Fitting a minibinder to ribosomal protein uS10c

A proline, its ring closed back onto the backbone, sits in a largely nonpolar loop of small ribosomal subunit protein uS10c. Beside the loop run strands rich in lysine and arginine, and together they form the site for a helical minibinder of 66 residues.

Target sequence: MLKISDNKIRIKLKTYDYKLLNSSCTNIINTISRINGKIRGPIALPTKRKIYCVLRSPHVDKDSREHFEIRIHSKLIEIKEPSSIIIDSLMKLNIAAGVDIEVKL

Starting binder: GEAEVQAYVRFVRRQVGDKYERQLELLARDLRRARSEDERDDAVFRFADYVERANPGASEKYFNQQ

The predicted pose of the binder on its target:
């Protein structure tokens, strides 16, 4: 049974690729706007940073160490007063591979 | 961590200005206390909801900019 306290849908997108995140968010927003959906966002969430320290090669001393930074970018989109047409459009939306999408009702 | 929270709060402050300092303090506190991503999301939405009530359309304008 769906819980809709404010009659809204929240969509959270996560990916390592900021450009892919932006294009995916734009695609969702454009799709919903075409059917006159009321959208709030995208709202940028805190970026998670993971730093890894690895050797450039197995035989290099510590002065040749490299640091790799991996960033997980997140954005939220909120749809106000979703209709069945909006929900159907979201279910048909083809999101690029590599974008993790979480839908909260 | 704390560094990530302060960076995010600084980013948001640059977007919305100084008129929401009390709400920004609450956002920072909530982000520090959050034990899950759901709690972090709720904290961000609470701040965005406050800004939107105070200035309709502002949350989209301020948070969507890059």
């Amino acid at each position: 049974m769906l819980k809709i306290s404010d009659n809204k849908i929240r969509i959270k997108l996560k990916t390592y690729d900021y450009k892919l995140l932006n294009s995916s968010c734009t695609n969702i927003i454009n799709t919903i706007s075409r059917i006159n959906g009321k959208i709030r966002g995208p709202i940028a969430l805190p970026t998670k940073r993971k730093i890894y320290c690895v050797l450039r090669s197995p035989h290099v001393d510590k002065d040749s160490r490299e640091h790799f930074e991996i960033r997980i970018h997140s954005k939220l989109i909120e749809i106000k007063e979703p209709s069945s047409i909006i929900i159907d459009s979201l279910m048909k939306l083809n999101i690029a591979a590599g974008v993790d999408i979480e839908v909260k009702l | 961590g704390e560094a990530e929270v302060q960076a995010y709060v600084r980013f948001v402050r640059r977007q919305v200005g100084d008129k929401y300092e009390r709400q920004l303090e609450l956002l920072a506190r909530d982000l520090r206390r959050a034990r899950s991503e759901d709690e972090r999301d709720d904290a961000v939405f609470r701040f965005a909801d406050y800004v939107e009530r105070a200035n309709p359309g502002a949350s989209e304008k301020y948070f969507n900019q890059q």

All structures here are predicted, and each effect comes from comparing modelled interfaces, with nothing measured. Every mutant is made from the best design so far, the incumbent, and judged against it. Replacements are always in the binder, and the residues they touch belong to the target.

Mutant 1. Tyr8Phe and Glu37Ala come together. Tyr8, in helix 1, lies against target Ala44, Leu45 and Pro46 and hydrogen-bonds to the Ala44 backbone, while Glu37, in helix 3, forms salt bridges with Lys12, Lys14 and Lys48. With both replacements, the binder is predicted to bind less strongly. No reliable bound arrangement emerges. Losing the hydroxyl, the carboxylate or both could be responsible, and the starting design stays.

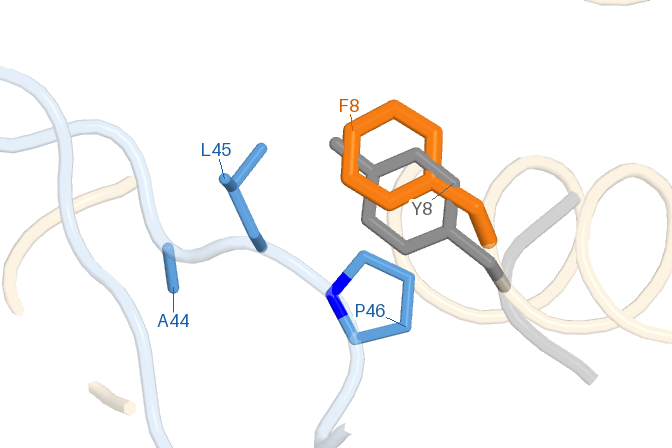
Tyr8Phe beside target Ala44, Leu45 and Pro46, with the old side chain gray, the new one orange and target residues blue. Throughout, dashed lines are the polar contacts of just the one model drawn; a bond that most other predictions lack is treated as absent in the text.

Mutant 2. Gln66Arg changes the binder's last residue, which only grazes target Lys75. Should it be adopted, the target is expected to be held about equally tightly. The arginine finds no lasting partner, so this end of the chain seems to contribute little in the present pose.

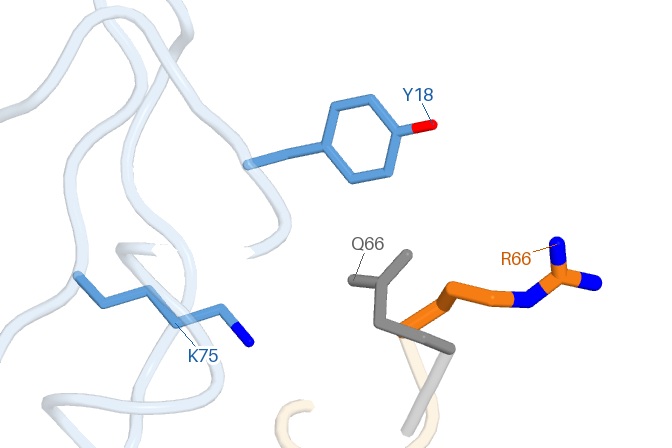
Gln66Arg with target Tyr18 and Lys75.

Mutant 3. Val44Ile adds a carbon to a helix 3 side chain that rests on target Leu45. The mutant's predicted grip is no tighter or looser than before. Isoleucine only brushes Ile43, Leu45 and Pro46. Binder Ala48 gains contact with Ile43, while binder Asp41 loses its salt bridge to Lys104. The extra bulk apparently rearranges contacts without improving the fit.

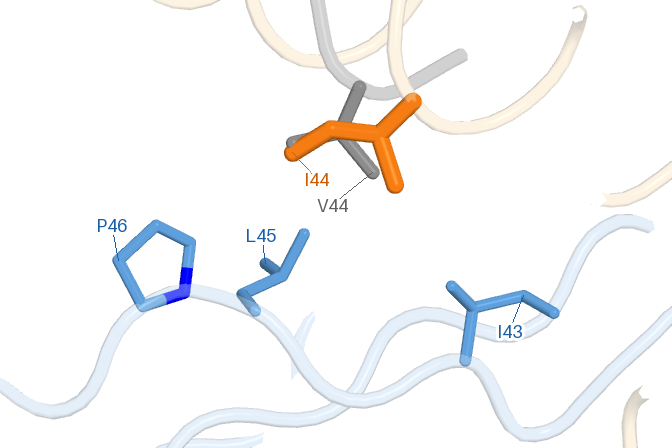
Val44Ile with target Ile43, Leu45 and Pro46.

Mutant 4. Asp41Glu lengthens a helix 3 acid that lies against target Lys12 and Leu76 and pairs with Lys12 and Lys104. Next to the incumbent, the mutant is predicted to bind about equally well. Glutamate keeps both salt bridges and touches Leu76 and Lys104, although binder Glu37 lets go of Lys14. The flexible lysines can probably accommodate either length of acid.

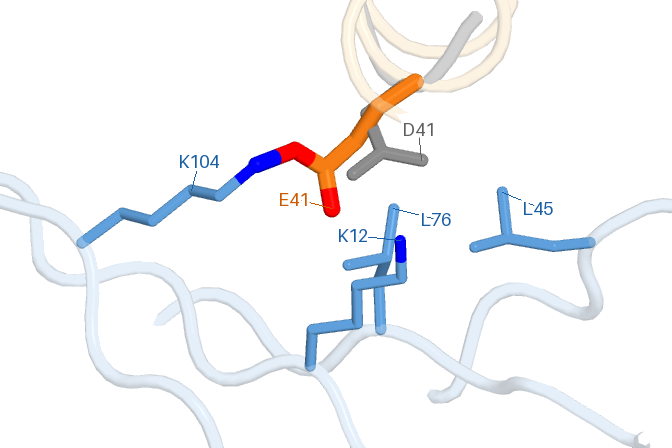
Asp41Glu among target Lys12, Leu45, Leu76 and Lys104.

Mutant 5. Asn64Ile puts a nonpolar side chain in helix 4, where asparagine leans on target Pro42. In predicted binding, it roughly matches the incumbent. Isoleucine makes only glancing contact with the proline, probably too little for its hydrophobicity to count.

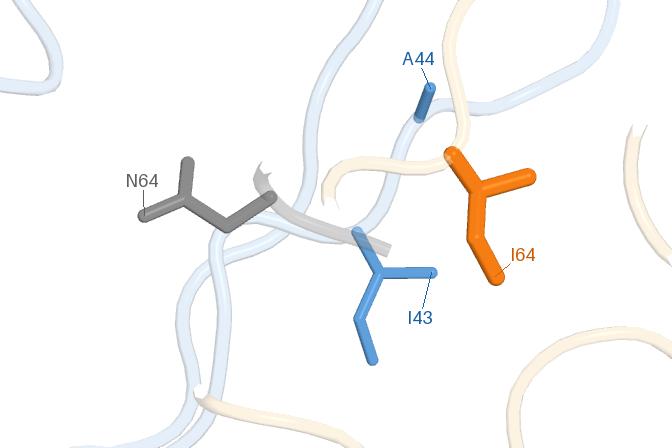
Asn64Ile near target Ile43 and Ala44, with the old binder laid onto the new pose.

Mutant 6. Glu4Asn removes a charge from helix 1, where glutamate just reaches target Thr47 and Arg49. Against the incumbent, the computed binding is about equivalent. Asparagine skims Pro46 and Thr47. The glutamate has no salt bridge to give up, which may explain the indifference.

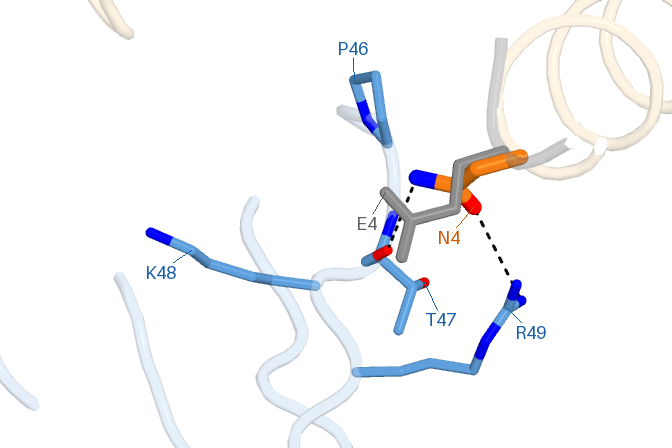
Glu4Asn with target Pro46, Thr47, Lys48 and Arg49.

Mutant 7. Phe63Tyr adds a hydroxyl to a helix 4 ring that sits against target Ile43. If the binder is changed this way, it is predicted to bind about as strongly. Tyrosine keeps that contact and gains no hydrogen bond to the target, while binder Asp41 parts from Lys104. This pose appears to tolerate the hydroxyl without using it.

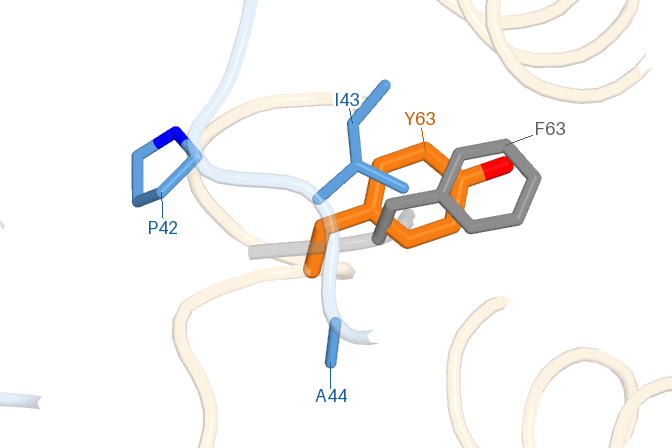
Phe63Tyr with target Pro42, Ile43 and Ala44.

Mutant 8. Tyr8Met accompanies Phe45Tyr. Tyr8 holds the target loop from Ala44 to Pro46, and Phe45, in helix 3, nestles among Arg10, Arg40, Ile43, Leu76 and Glu78. Should both be adopted, the modelled hold on the target stays about as tight. Methionine retains only Pro46, but binder Phe11 now meets target Leu45 and Pro46. Tyr45 hydrogen-bonds to the Ile77 backbone and leaves target Arg40, which binder Glu52 picks up. Salt bridges to Lys14 and Lys104 are lost. Gains may offset losses, though neither replacement can be judged alone.

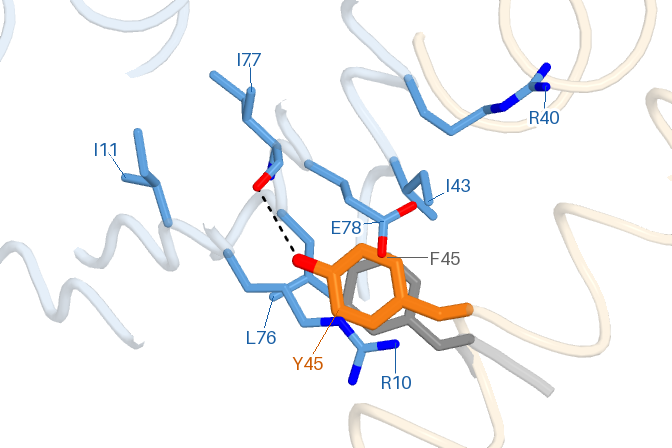
Phe45Tyr among target Arg10, Arg40, Ile43, Leu76, Ile77 and Glu78.

Mutant 9. Tyr8Met is now paired with Asp49Trp. Tyr8 again starts on the target loop, and Asp49, in helix 3, bridges to target Arg40 while lying near the like charge of Glu78. The predicted grip is essentially unchanged. The binder shifts, leaving methionine without a stable contact and tryptophan against Arg40. Binder Ala48 and Glu52 reach Ile43 and binder Glu60 hydrogen-bonds to Tyr18, while Asp41 and Phe63 lose contacts. Tyr8 thus seems dispensable, at least alongside certain other changes.

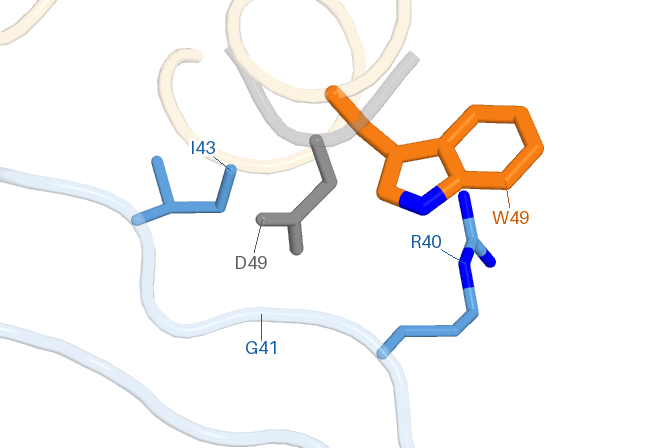
Asp49Trp with target Arg40, Gly41 and Ile43, the old binder laid onto the new pose.

Mutant 10. Glu4Ile makes a nonpolar residue of the glutamate at the fringe of target Thr47 and Arg49. Next to the incumbent, it is expected to bind equally well, or nearly so. Isoleucine brushes Pro46 and Thr47, and binder Gln66 gains a backbone hydrogen bond to Tyr18. Position 4 seems too peripheral here for its chemistry to matter.

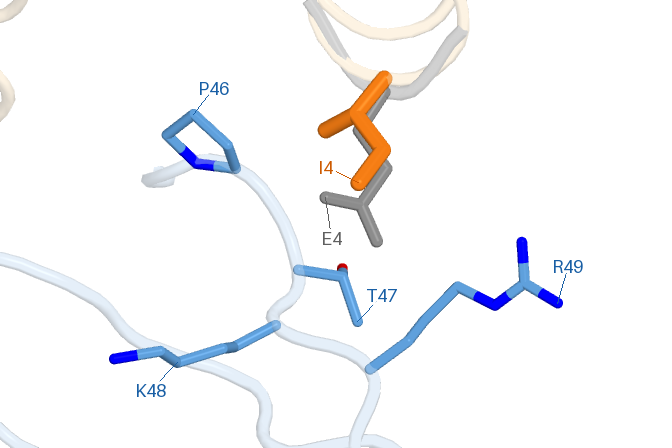
Glu4Ile with target Pro46, Thr47, Lys48 and Arg49.

Mutant 11. Phe45Leu shrinks the side chain surrounded by target Arg10, Arg40, Ile43, Leu76 and Glu78. In predicted binding, it outperforms the incumbent. Leucine keeps Arg10 and Leu76, and its backbone hydrogen-bonds to target Arg40. The binder's own Arg40 reaches Pro46 but nears the positive Lys12, and binder Asp41 loses Leu76 and Lys104. A smaller side chain may let the helix settle differently, although these mixed changes give no clear explanation. Phe45Leu is carried forward.

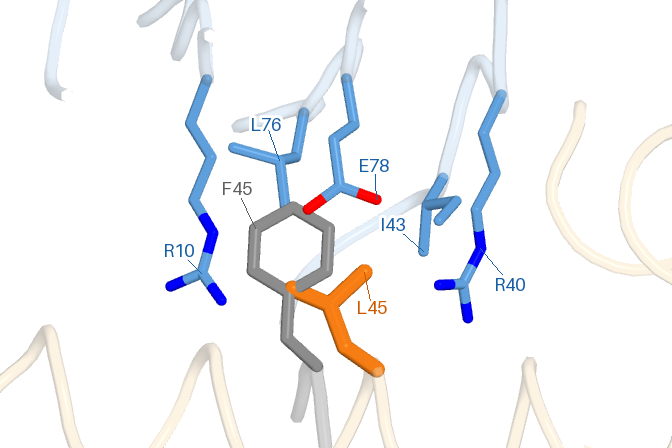
Phe45Leu among target Arg10, Arg40, Ile43, Leu76 and Glu78.

Mutant 12. Ala48Met extends a helix 3 residue that scarcely meets target Arg40 and Ile43. Against the new incumbent, predicted binding is about equivalent. Methionine lies on Ile43 and makes a backbone hydrogen bond to target Arg40, as binder Leu45 loses its own. Binder Arg40 also approaches the like charge of Lys48. The result looks like an even exchange.

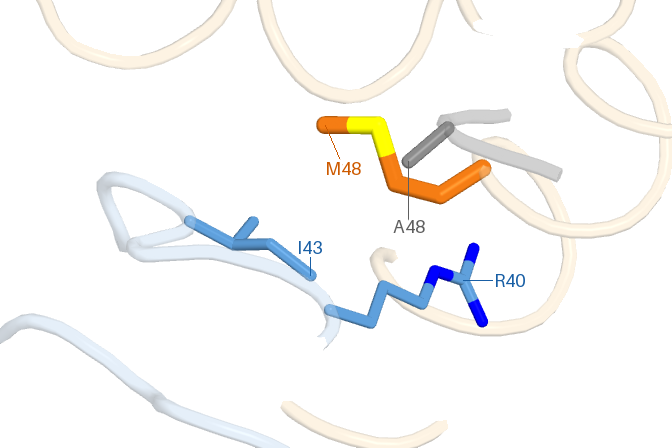
Ala48Met with target Arg40 and Ile43.

Mutant 13. Glu37Lys reverses the charge of a residue that now pairs with target Lys12 and Lys14 and lies near Glu102. With this replacement, the binder is predicted to bind less strongly. The complex has no dependable pose, plausibly because a lysine is repelled by the lysines it faces. Together with mutant 1, this suggests that position 37 needs its acid, and Glu37 stays.

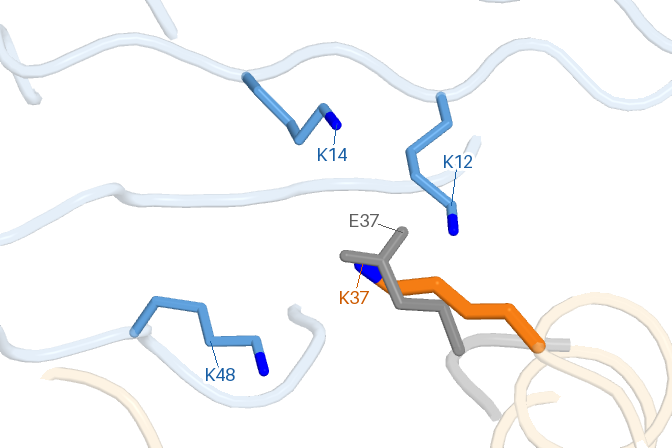
Glu37Lys facing target Lys12, Lys14 and Lys48.

Mutant 14. Asp38Ser removes the neighboring acid in helix 3, a salt-bridge partner of target Lys104. Should it be adopted, the target is expected to be held about as tightly. Serine only grazes Arg10, and binder Arg40 moves clear of Lys12. Either the bridge is worth little or the eased repulsion makes up for it.

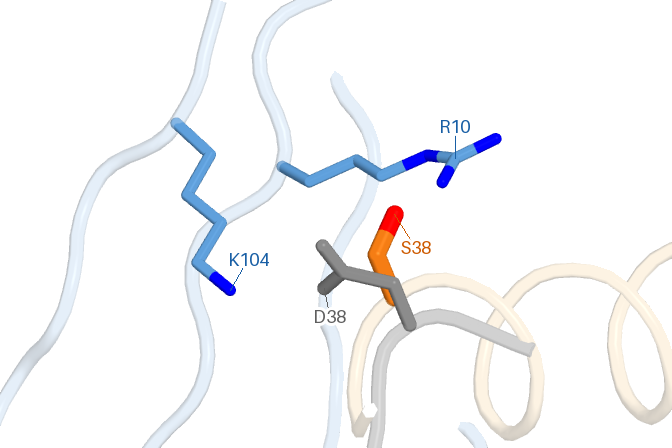
Asp38Ser with target Arg10 and Lys104.

Mutant 15. Asp42Arg reverses another helix 3 charge, this one paired with target Arg10. The mutant's computed grip is neither tighter nor looser to any clear degree. The new arginine has no consistent contact. Binder Arg40 withdraws from Lys12 and Pro46, and binder Leu45 loses its backbone hydrogen bond. A long side chain here can perhaps turn toward solvent, so the acids along this helix are not equally important.

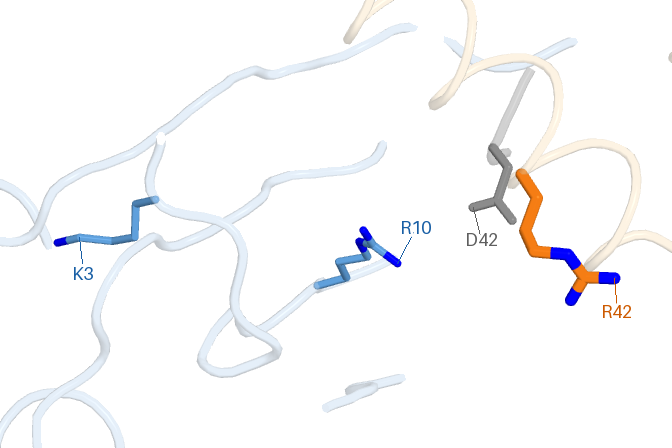
Asp42Arg with target Lys3 and Arg10.

Mutant 16. Val12Phe enlarges a helix 1 residue that has no regular contact with the target. Next to the incumbent, the mutant is predicted to bind better. Phenylalanine also stays off the target, but the pose shifts. Binder Glu4 meets Lys48, Asp41 regains Leu76 and Val44 reaches Ile43, while binder Arg40 leaves Pro46 and Phe63 leaves Ile43. The effect is presumably indirect, perhaps through the way the binder's helices fit together. Val12Phe is carried forward.

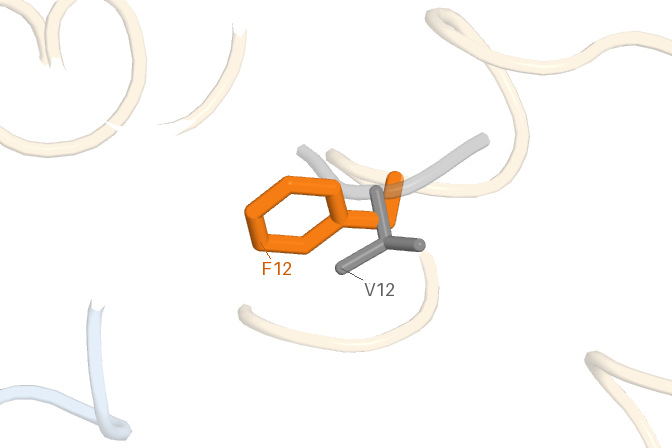
Val12Phe, with no target residue close enough to be drawn.

Mutant 17. Val44Ala and Leu45Phe alter adjacent positions in helix 3. Val44 rests on target Ile43 and Leu45, while binder Leu45 touches Arg10, Arg40 and Leu76 and has a backbone hydrogen bond to that Arg40. In predicted binding, the pair far outperforms the incumbent. Alanine sits against Pro46, and the restored phenylalanine covers target Arg40, Ile43, Leu76 and Glu78. Binder Asp41 trades Leu76 for Lys12 and target Leu45, Ala48 leaves Ile43, and Asp38 replaces Glu37 near target Glu102. Since leucine beats phenylalanine in mutant 11, the preference at 45 seems to depend on its surroundings, and a smaller neighbor may let the ring seat better. Neither replacement can take the credit alone, and both are carried forward.

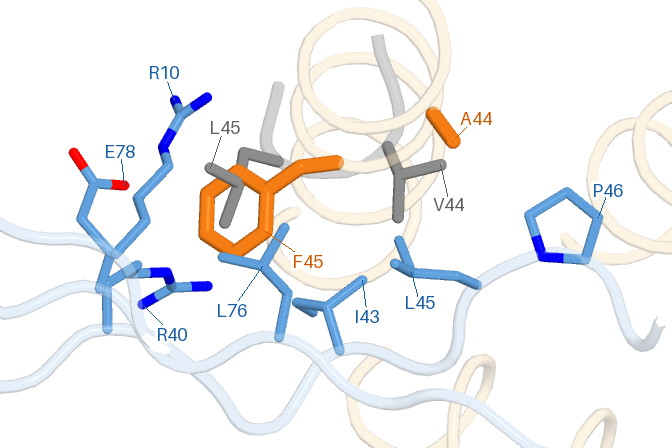
Leu45Phe and Val44Ala with target Arg10, Arg40, Ile43, Leu45, Pro46, Leu76 and Glu78.

Mutant 18. Phe63Tyr returns in a different setting, for Phe63 now lies among target Tyr18, Leu21, Asn22, Ala44, His73 and Lys75. Against the incumbent, predicted binding is weaker. Tyrosine hydrogen-bonds to the Ser74 backbone but loses Tyr18 and Asn22. Binder Ser59 gains contact with target Ala44, and Tyr62 takes over Thr47 from Gln66. The hydroxyl tolerated in mutant 7 may be harder to fit in this more enclosed place, even with a partner. Phe63 stays.

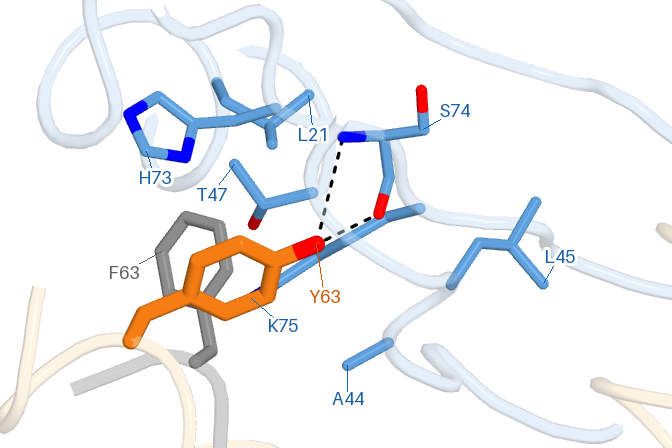
Phe63Tyr among target Leu21, Ala44, His73, Ser74 and Lys75.

Mutant 19. Glu4Asp shortens an acid that now lies along target Lys48 and hydrogen-bonds to the Arg49 backbone. If the binder takes this replacement, it is predicted to bind about as strongly. Aspartate keeps the hydrogen bond and gives up Lys48, while binder Ser59 reaches target Ala44 and Gln66 reaches His73. Either acid appears to serve, and Glu4 stays.

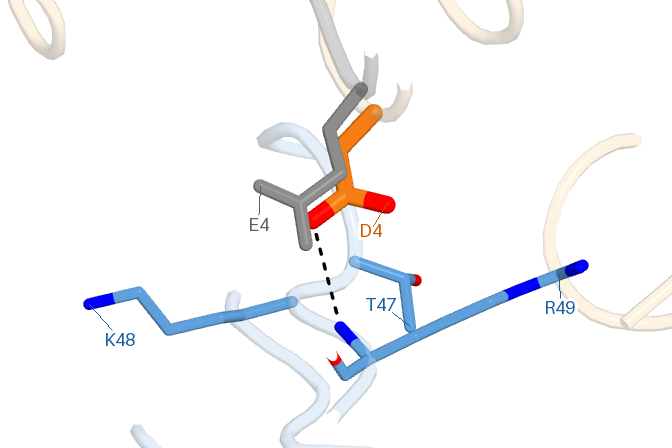
Glu4Asp with target Thr47, Lys48 and Arg49.

The best design is mutant 17, which has a confidently modelled interface and is predicted to bind far better than the starting binder. Because position 45 returns to phenylalanine, it differs from the start only by Val12Phe and Val44Ala.

Final binder: GEAEVQAYVRFFRRQVGDKYERQLELLARDLRRARSEDERDDAAFRFADYVERANPGASEKYFNQQ

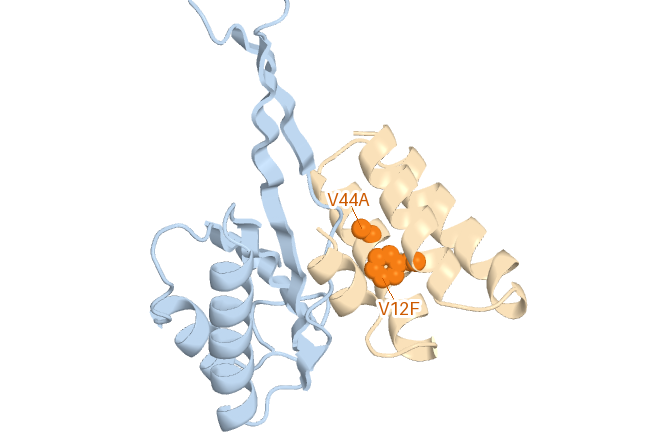
The final complex, with the target pale blue, the binder pale orange and the side chains that differ from the start as orange spheres.

The predictions favor an acidic helix 3 facing the target's basic strands. Binder Glu37, paired with Lys12, Lys14 and Lys48, has the strongest case for being kept. Position 41 accepts either acid opposite Lys12 and Lys104, while the salt bridges of Asp38, Asp42 and Asp49 appear more expendable.

For packing, they favor a small alanine at 44 against target Pro46 together with phenylalanine at 45 on target Arg40, Ile43, Leu76 and Glu78, supported by a bulky phenylalanine at 12 away from the interface. Binder Tyr8, Ser59 and Tyr62 hydrogen-bond to the backbone of the target loop, though Tyr8 can be replaced in some combinations and the other two are untested. Position 63 prefers phenylalanine once it sits beside target Tyr18, Leu21 and His73. The changes to avoid are a positive charge at 37, the joint loss of the Glu37 acid and the Tyr8 hydroxyl, and a hydroxyl on the enclosed ring at 63.